Side-chain replacements in a minibinder for a Trifolium DUF6469 protein

An arginine projects from a helix of the target, a DUF6469 domain-containing protein from Trifolium, placing a positive charge beside a stretch of nonpolar side chains. An 83-residue minibinder with two helices lies across this site. All structures and binding effects described here are computed rather than measured.

Target sequence: MNLSSSTSRKKKKNTDDHTFIKTIFSWSLQEIFKENLYIEQVKSIDLYFESSEKYLKSFLYPLLDETRANLCSSMNNLSSSPYAEVVSVEKQTSESRDRRNHYVVKTNTWKNASSGYGKELYRTLFGDVFILADFKPETVEDLTRSGKMWSFVLSTGILGEEIKHNEFGTTFKVIASRDIDEMVPKSLFIIFLTNITPNRRIWNALHMDGHSKLIEKILRASDV

Starting binder sequence: GAKREKRKKQLRKMIKKIKKKIATLKQAHQLYKDLFNKGMRAGISITDDDIQQILEIMGELQDGVAYNKSELAKAKRELAALQ

Modelled complex:
């Protein structure tokens, strides 16, 4: 699948995707709830333009902080978030290190899927981030209790939906933020938090390999 | 009650953040638009791979603006329904 070259558009979203996702998965609960976690890296975006690379990098930390804030907001509303009981979790066996922590999750009927005024019906999508837990958390404090197990998981592909009379369950692929093999045989819940695909697309657009060379080419060509 | 007022406060914060994100994306789009215009004035072909990559980036930024405008509208509707 590697179609990369030393020049233009065949570059490698995989590196940028892994960095964004790895950063999000690296956050502790304390960091998610730390307002202005990246305040020293976030600066006013100035219309003055000394270097296009420097200017574009100034968007990256605001993007991370917004993603953190979305997670924080969702975690402050766990009790009303869409959730489901898990029917099964199957580990995806692989010899590749990059495929560790890959699972297939099958849910029972999603609940709270249409809660909230004016909200659209929840539907599982690529890029959804969830809490997978051996209990149903109602508050963030519940996640810190001794003897409870939980992990972040990210949807990487929808395999199917079962729909009966306005109720639905989903089967989908996930990457977990850690090894969750010990959770697999347990009775589990999965709770929707937020979708990160829109921010990941912007991150990838701003982090493309060779980006500085492309900018330099145009600036050099326009010098006279 | 209290749950309703907590949700209103969350929505107001969300609306402010979405507005800021839209402004940031528009500034990034304008930067790439300026780069594109410089390239065209310098005589670089529209079919050049680097020019096409700039157009792709501009498209992604425009899609990001459109998505966030849709999210802003949803948040405003929910807030209005709670008031």
């Amino acid at each position: 699948m590697n179609l990369s070259s030393s020049t233009s558009r065949k570059k490698k979203k995989n590196t940028d995707d892994h960095t964004f996702i790895k950063t999000i998965f690296s956050w502790s609960l304390q960091e998610i709830f730390k307002e202005n976690l990246y305040i020293e890296q976030v600066k006013s975006i100035d219309l003055y333009f000394e270097s296009s690379e420097k200017y574009l990098k100034s968007f990256l930390y605001p993007l991370l902080d917004e993603t953190r804030a979305n997670l924080c907001s969702s975690m402050n509303n766990l009790s009303s978030s869409p959730y489901a009981e898990v029917v099964s979790v199957e580990k995806q066996t692989s010899e590749s290190r990059d495929r560790r922590n890959h699972y297939v999750v099958k849910t029972n009927t999603w609940k709270n899927a249409s809660s909230g005024y004016g909200k659209e019906l929840y539907r599982t999508l690529f890029g959804d981030v969830f809490i997978l837990a051996d209990f149903k958390p109602e508050t963030v404090e519940d996640l810190t209790r001794s003897g409870k197990m939980w992990s972040f998981v990210l949807s990487t592909g929808i395999l199917g939906e079962e729909i009966k009379h306005n109720e639905f369950g989903t089967t989908f692929k996930v990457i977990a933020s850690r090894d969750i093999d010990e959770m697999v045989p347990k009775s589990l819940f999965i709770i929707f938090l937020t979708n990160i695909t829109p921010n990941r697309r912007i991150w990838n657009a701003l982090h493309m390999d060779g980006h500085s060379k492309l900018i330099e080419k145009i600036l050099r060509a326009s010098d006279v | 009650g209290a749950k309703r007022e907590k949700r209103k406060k969350q929505l107001r914060k969300m609306i402010k953040k979405i507005k800021k994100k839209i402004a940031t994306l528009k500034q990034a789009h304008q930067l790439y638009k300026d780069l594109f215009n410089k390239g065209m004035r310098a005589g670089i072909s529209i079919t050049d791979d680097d020019i096409q990559q700039i157009l792709e980036i501009m498209g992604e930024l425009q899609d990001g603006v459109a998505y966030n405008k849709s999210e802003l509208a949803k948040a405003k509707r929910e807030l209005a329904a709670l008031q």

Each round makes replacements in the incumbent, the best binder so far, and is judged against it.

Round 1. Binder Asp49, in helix 2, has no lasting contact with the target. Is binding preserved in the p.Asp49Pro variant?

Result: Yes, predicted binding is essentially preserved, and the incumbent stays. Proline finds no steady partner either, which probably explains the tolerance.

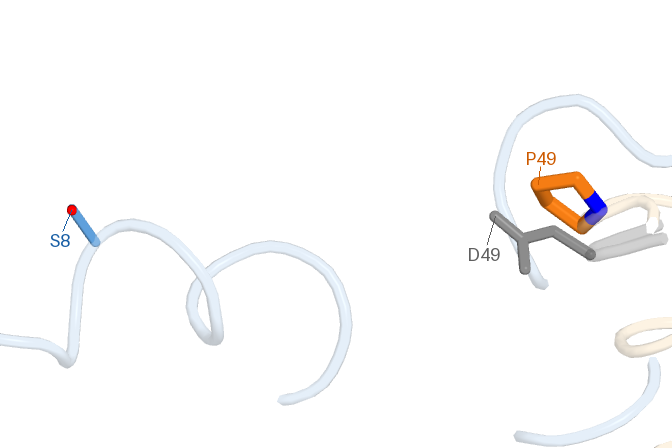
The p.Asp49Pro replacement near target Ser8, with the old side chain gray, the new one orange and the target blue. Only one of the repeated predictions is pictured each time, with dashes for its possible hydrogen bonds; the description keeps to bonds found in a majority of the models.

Round 2. Binder Lys21, in helix 1, lies against target Glu66, forms a salt bridge with it and hydrogen-bonds to target Asn199. Does p.Lys21Phe leave binding increased, decreased or unchanged?

Result: Greatly increased, by prediction, and this variant becomes the incumbent. Phe21 gives up the polar bonds and rests against target Leu63 and Glu66. The binder shifts, bringing its Glu60 against target Ala205 while losing contacts with target Ser52 and Ala221. The ring plausibly gains more by covering nonpolar surface than lysine gained from its charge.

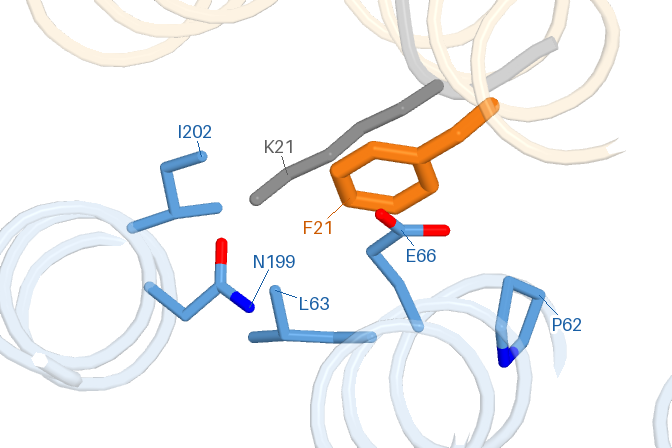
The p.Lys21Phe replacement with target Pro62, Leu63, Glu66, Asn199 and Ile202.

Round 3. Imagine a binder that differs from the incumbent only by p.Phe21Gln, exchanging the ring that meets target Leu63 and Glu66 for an amide. How would its affinity compare?

Result: Predicted affinity is far lower, so Phe21 stays. Gln21 only grazes target Leu63, Glu66 and Asn199, and binder Tyr32 loses its hydrogen bond to target His211. With lysine and glutamine both well behind phenylalanine, this spot appears to prefer a large nonpolar group.

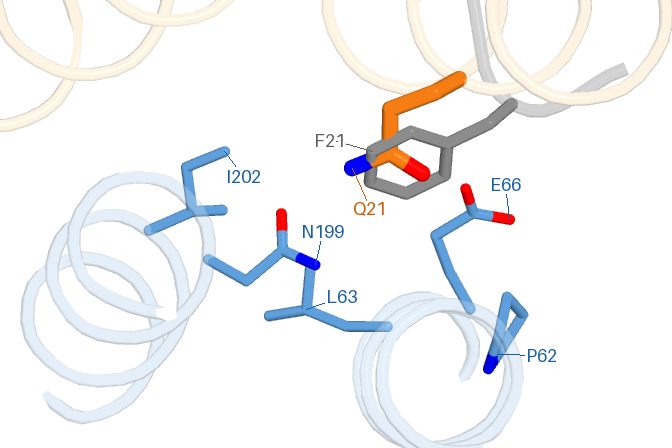
The p.Phe21Gln replacement with target Pro62, Leu63, Glu66, Asn199 and Ile202.

Round 4. Binder Lys3, early in helix 1, has no steady target partner. Is p.Lys3Leu cause for concern?

Result: No, it seems to leave modelled binding alone, and it is not kept. Leu3 also stays free of the target, so its nonpolar surface likely has nothing to cover.

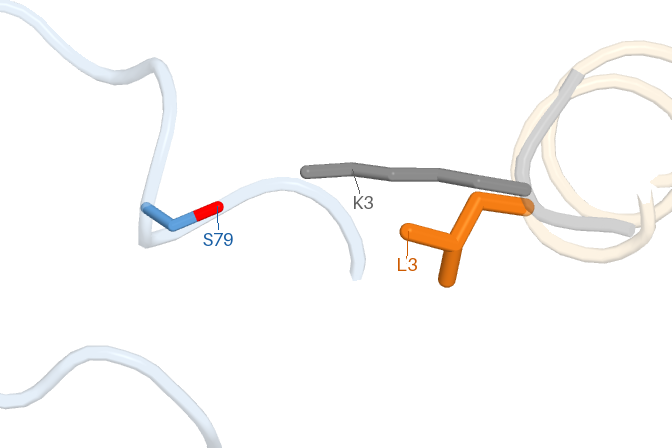
The p.Lys3Leu replacement with target Ser79.

Round 5. Binder Asp49 still makes no regular contact. What is the expected effect of lengthening it through p.Asp49Glu?

Result: Essentially no effect is expected, and the incumbent stands. The longer acid also fails to engage the target steadily.

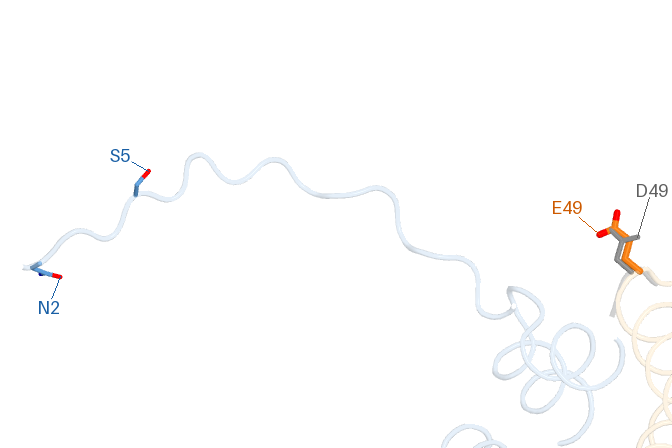
The p.Asp49Glu replacement with target Asn2 and Ser5.

Round 6. Binder Met14, in helix 1, just brushes target Ser73. Could p.Met14Gln weaken the interaction?

Result: Unlikely; predicted binding stays similar, and Met14 remains. Glutamine brushes the same serine, probably too lightly for polarity to matter. Elsewhere, target Lys217 trades its salt bridge with binder Asp48 for contacts with binder Ser45 and Ile46.

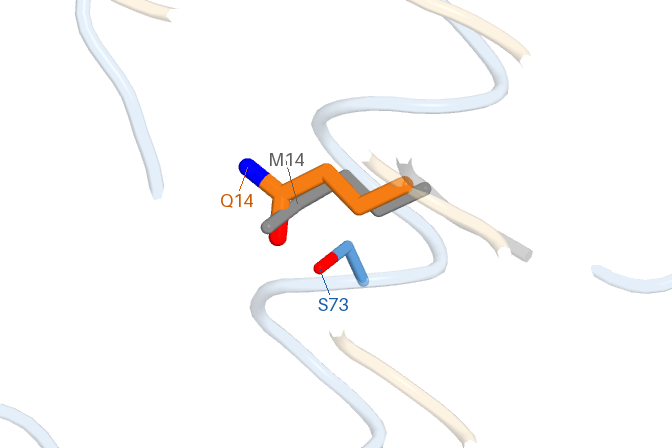
The p.Met14Gln replacement with target Ser73.

Round 7. Binder Arg7, in helix 1, scarcely reaches target Asn77. Is binding preserved with p.Arg7Tyr?

Result: Yes, computed binding is essentially preserved, and the incumbent holds. Tyr7 settles against target Asn77, which also gains a hydrogen bond from binder Gln10. The contacts do not explain why no benefit follows.

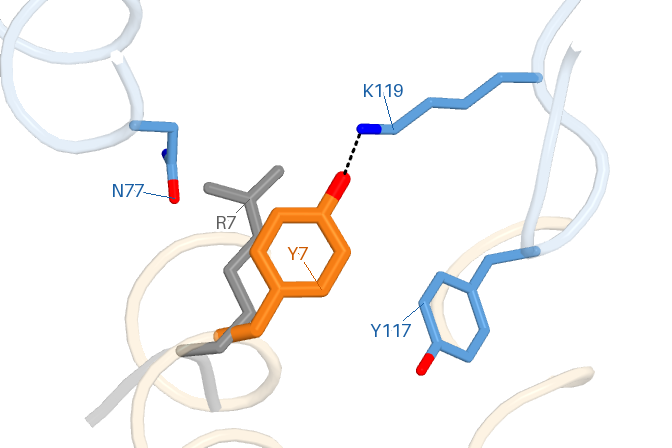
The p.Arg7Tyr replacement with target Asn77, Tyr117 and Lys119.

Round 8. Binder Lys74, in helix 2, has no persistent target contact. Is binding increased, decreased or unchanged by the charge reversal p.Lys74Asp?

Result: About unchanged in the prediction, so Lys74 stays. Aspartate is likewise unpaired, suggesting that charge here matters little in this incumbent.

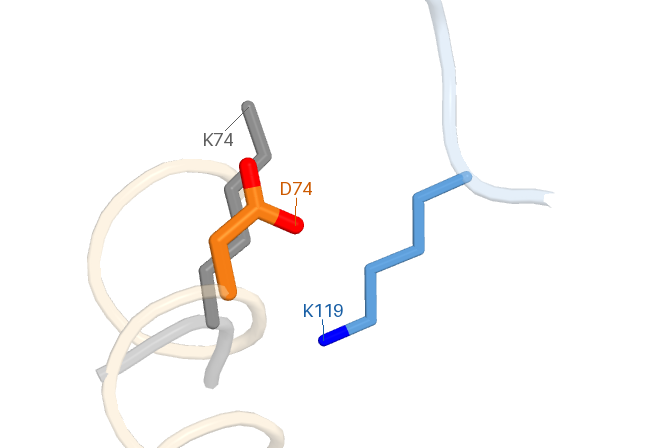
The p.Lys74Asp replacement with target Lys119.

Round 9. In binder helix 2, Asp50 lies against target Leu214 and Lys217, forming a salt bridge with the lysine, while binder Leu61 grazes target Ile202. How would affinity compare with p.Asp50Ile and p.Leu61Val together?

Result: Predicted affinity is lower, and neither is kept. Ile50 touches target Leu214, Lys217 and Ile218 but cannot form the salt bridge, and Val61 has no steady contact. The lost charge pair, the shorter side chain at 61 or both could be responsible.

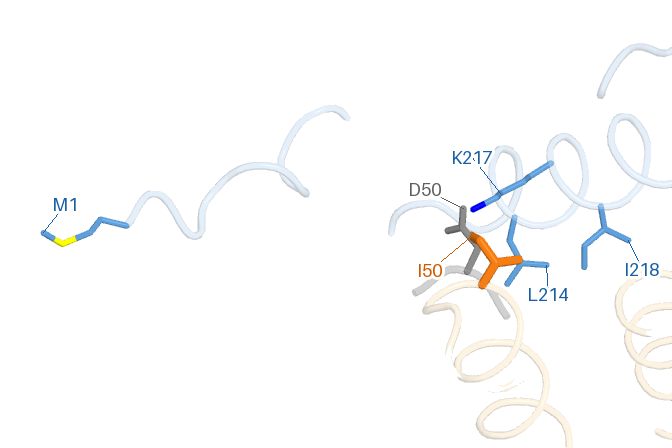
The p.Asp50Ile replacement with target Met1, Leu214, Lys217 and Ile218.

Round 10. Binder Glu60, in helix 2, sits against target Arg201 and Ala205 and forms a salt bridge with the arginine. Is p.Glu60Trp cause for concern?

Result: Yes, binding is predicted to worsen sharply, and Glu60 stays. Tryptophan touches the same residues without the salt bridge. The likely lesson is that target Arg201 needs an opposite charge here, for which bulk is no substitute.

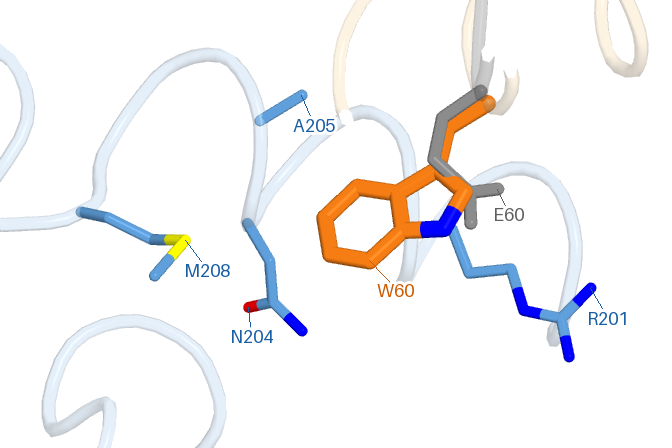
The p.Glu60Trp replacement with target Arg201, Asn204, Ala205 and Met208.

Round 11. Binder Lys17, in helix 1, makes only glancing contact with target Asp65, Glu66 and Ala69. What is the expected effect of p.Lys17Arg?

Result: It is expected to enhance binding, and it joins Phe21 in a new incumbent. Arg17 lies along target Glu66 and Ala69, with a salt bridge to Glu66 and a hydrogen bond to target Asn70. Its longer reach and broad guanidinium group probably secure bonds that lysine misses despite having the same charge.

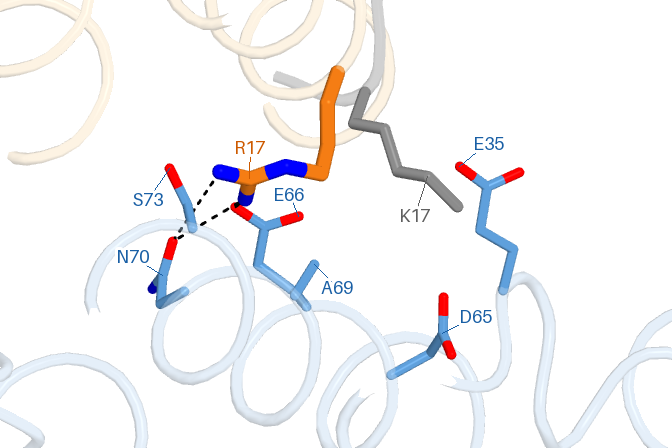
The p.Lys17Arg replacement with target Asp65, Glu66, Ala69 and Asn70.

Round 12. Binder Ile54, in helix 2, nestles against target Leu214 and Ile218. Could p.Ile54Val weaken the interaction?

Result: Unlikely; modelled binding stays similar, and Ile54 remains. Valine keeps target Leu214 but loses Ile218, and binder Asp48 loses its salt bridge to target Lys217. The remaining nonpolar contact apparently suffices.

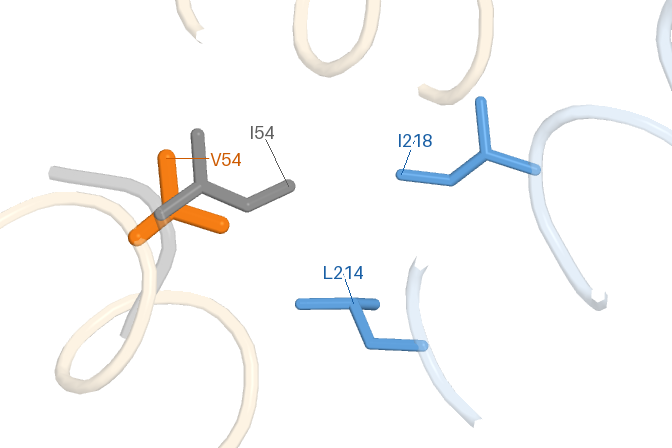
The p.Ile54Val replacement with target Leu214 and Ile218.

Round 13. In the current incumbent, binder Asp49 touches target Lys10. Is binding preserved when p.Asp49Pro is made in this setting?

Result: Yes, predicted binding is essentially preserved, and Asp49 stays. Proline loses the lysine contact, which therefore seems to contribute little.

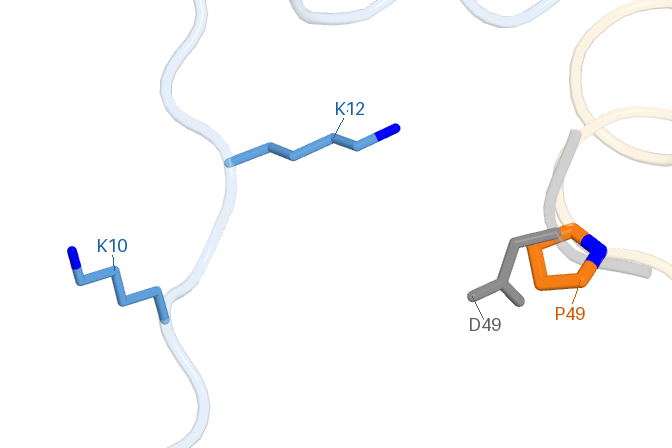
The p.Asp49Pro replacement with target Lys10 and Lys12.

Round 14. Binder Leu31, in helix 1, contacts target Leu47, Phe49 and Tyr55, while binder Gly64, in helix 2, hardly meets target Ile202. Do p.Leu31Val and p.Gly64Val together leave binding increased, decreased or unchanged?

Result: Roughly unchanged, as computed, and neither is carried forward. Val31 retains only target Tyr55, while Val64 reaches target Pro198 and Ile202. A loss and a gain may cancel, or both may matter little.

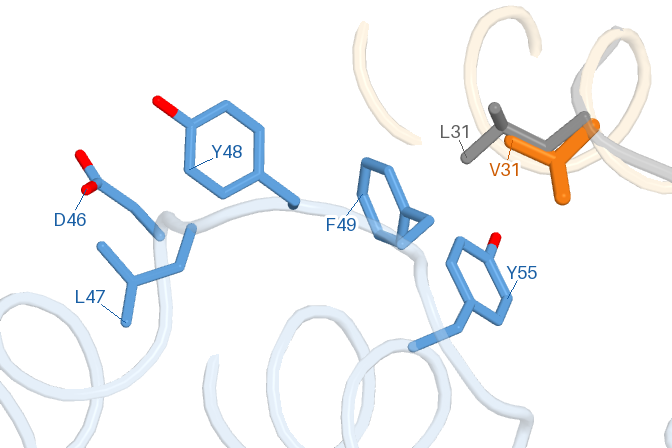
The p.Leu31Val replacement with target Leu47, Phe49 and Tyr55.

Round 15. Binder Leu31 still contacts target Leu47, Phe49 and Tyr55, and binder Ile51, in helix 2, skims target Ile218. How would affinity compare with both p.Leu31Ala and p.Ile51Val?

Result: Predicted affinity is higher, and both are kept. Ala31 touches only target Tyr55, and Val51 meets target Leu214. Binder Thr24, Leu25 and Gln27 gain contacts with target Pro62, Ile202 and Phe59, respectively, though others lapse, including the hydrogen bond from binder Tyr32 to target His211. Smaller side chains may let helix 1 settle closer, but neither replacement can be credited alone.

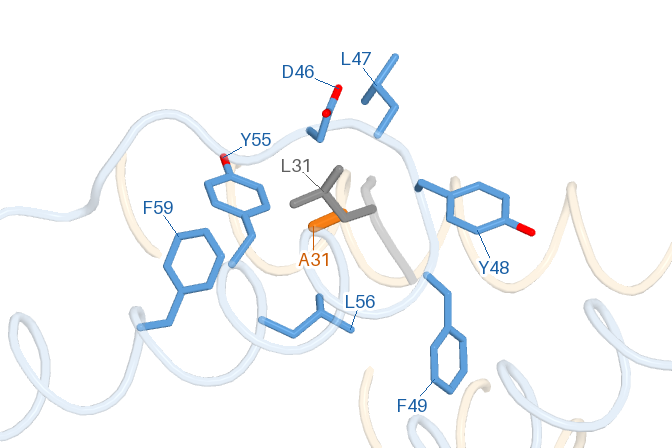
The p.Leu31Ala replacement with target Leu47, Phe49, Tyr55 and Phe59.

The best design overall carries p.Lys17Arg, p.Lys21Phe, p.Leu31Ala and p.Ile51Val. It is predicted to bind far better than the start, and its interface is modelled with confidence.

Final binder sequence: GAKREKRKKQLRKMIKRIKKFIATLKQAHQAYKDLFNKGMRAGISITDDDVQQILEIMGELQDGVAYNKSELAKAKRELAALQ

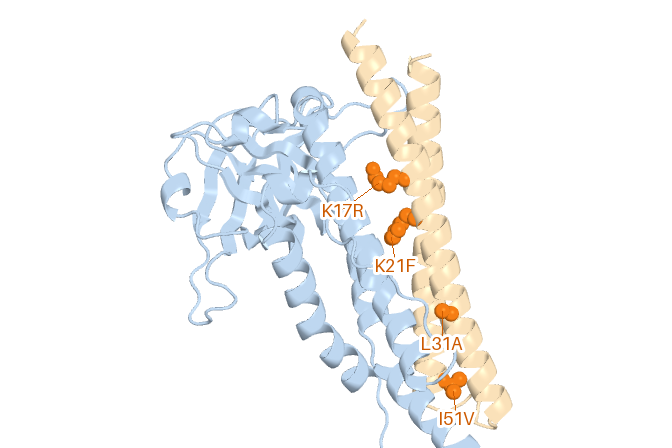
The whole final complex, with the target pale blue, the binder pale orange and side chains that differ from the start as orange spheres.

The predictions favor a binder with an aromatic ring at position 21 against target Leu63 and Glu66, arginine at 17 for target Glu66 and Asn70, and an acid at 60 facing target Arg201. They also favor small nonpolar side chains at 31 and 51, tested as a pair, and keeping binder Asp50, the partner of target Lys217, together with binder Leu61. Binder position 54 accepts isoleucine or valine, while the replacements tried at 3, 7, 14, 49 and 74 make little difference, although 49 and 74 do form salt bridges in the final model. The choices to avoid are lysine or glutamine at 21, tryptophan at 60, and the combination of isoleucine at 50 with valine at 61.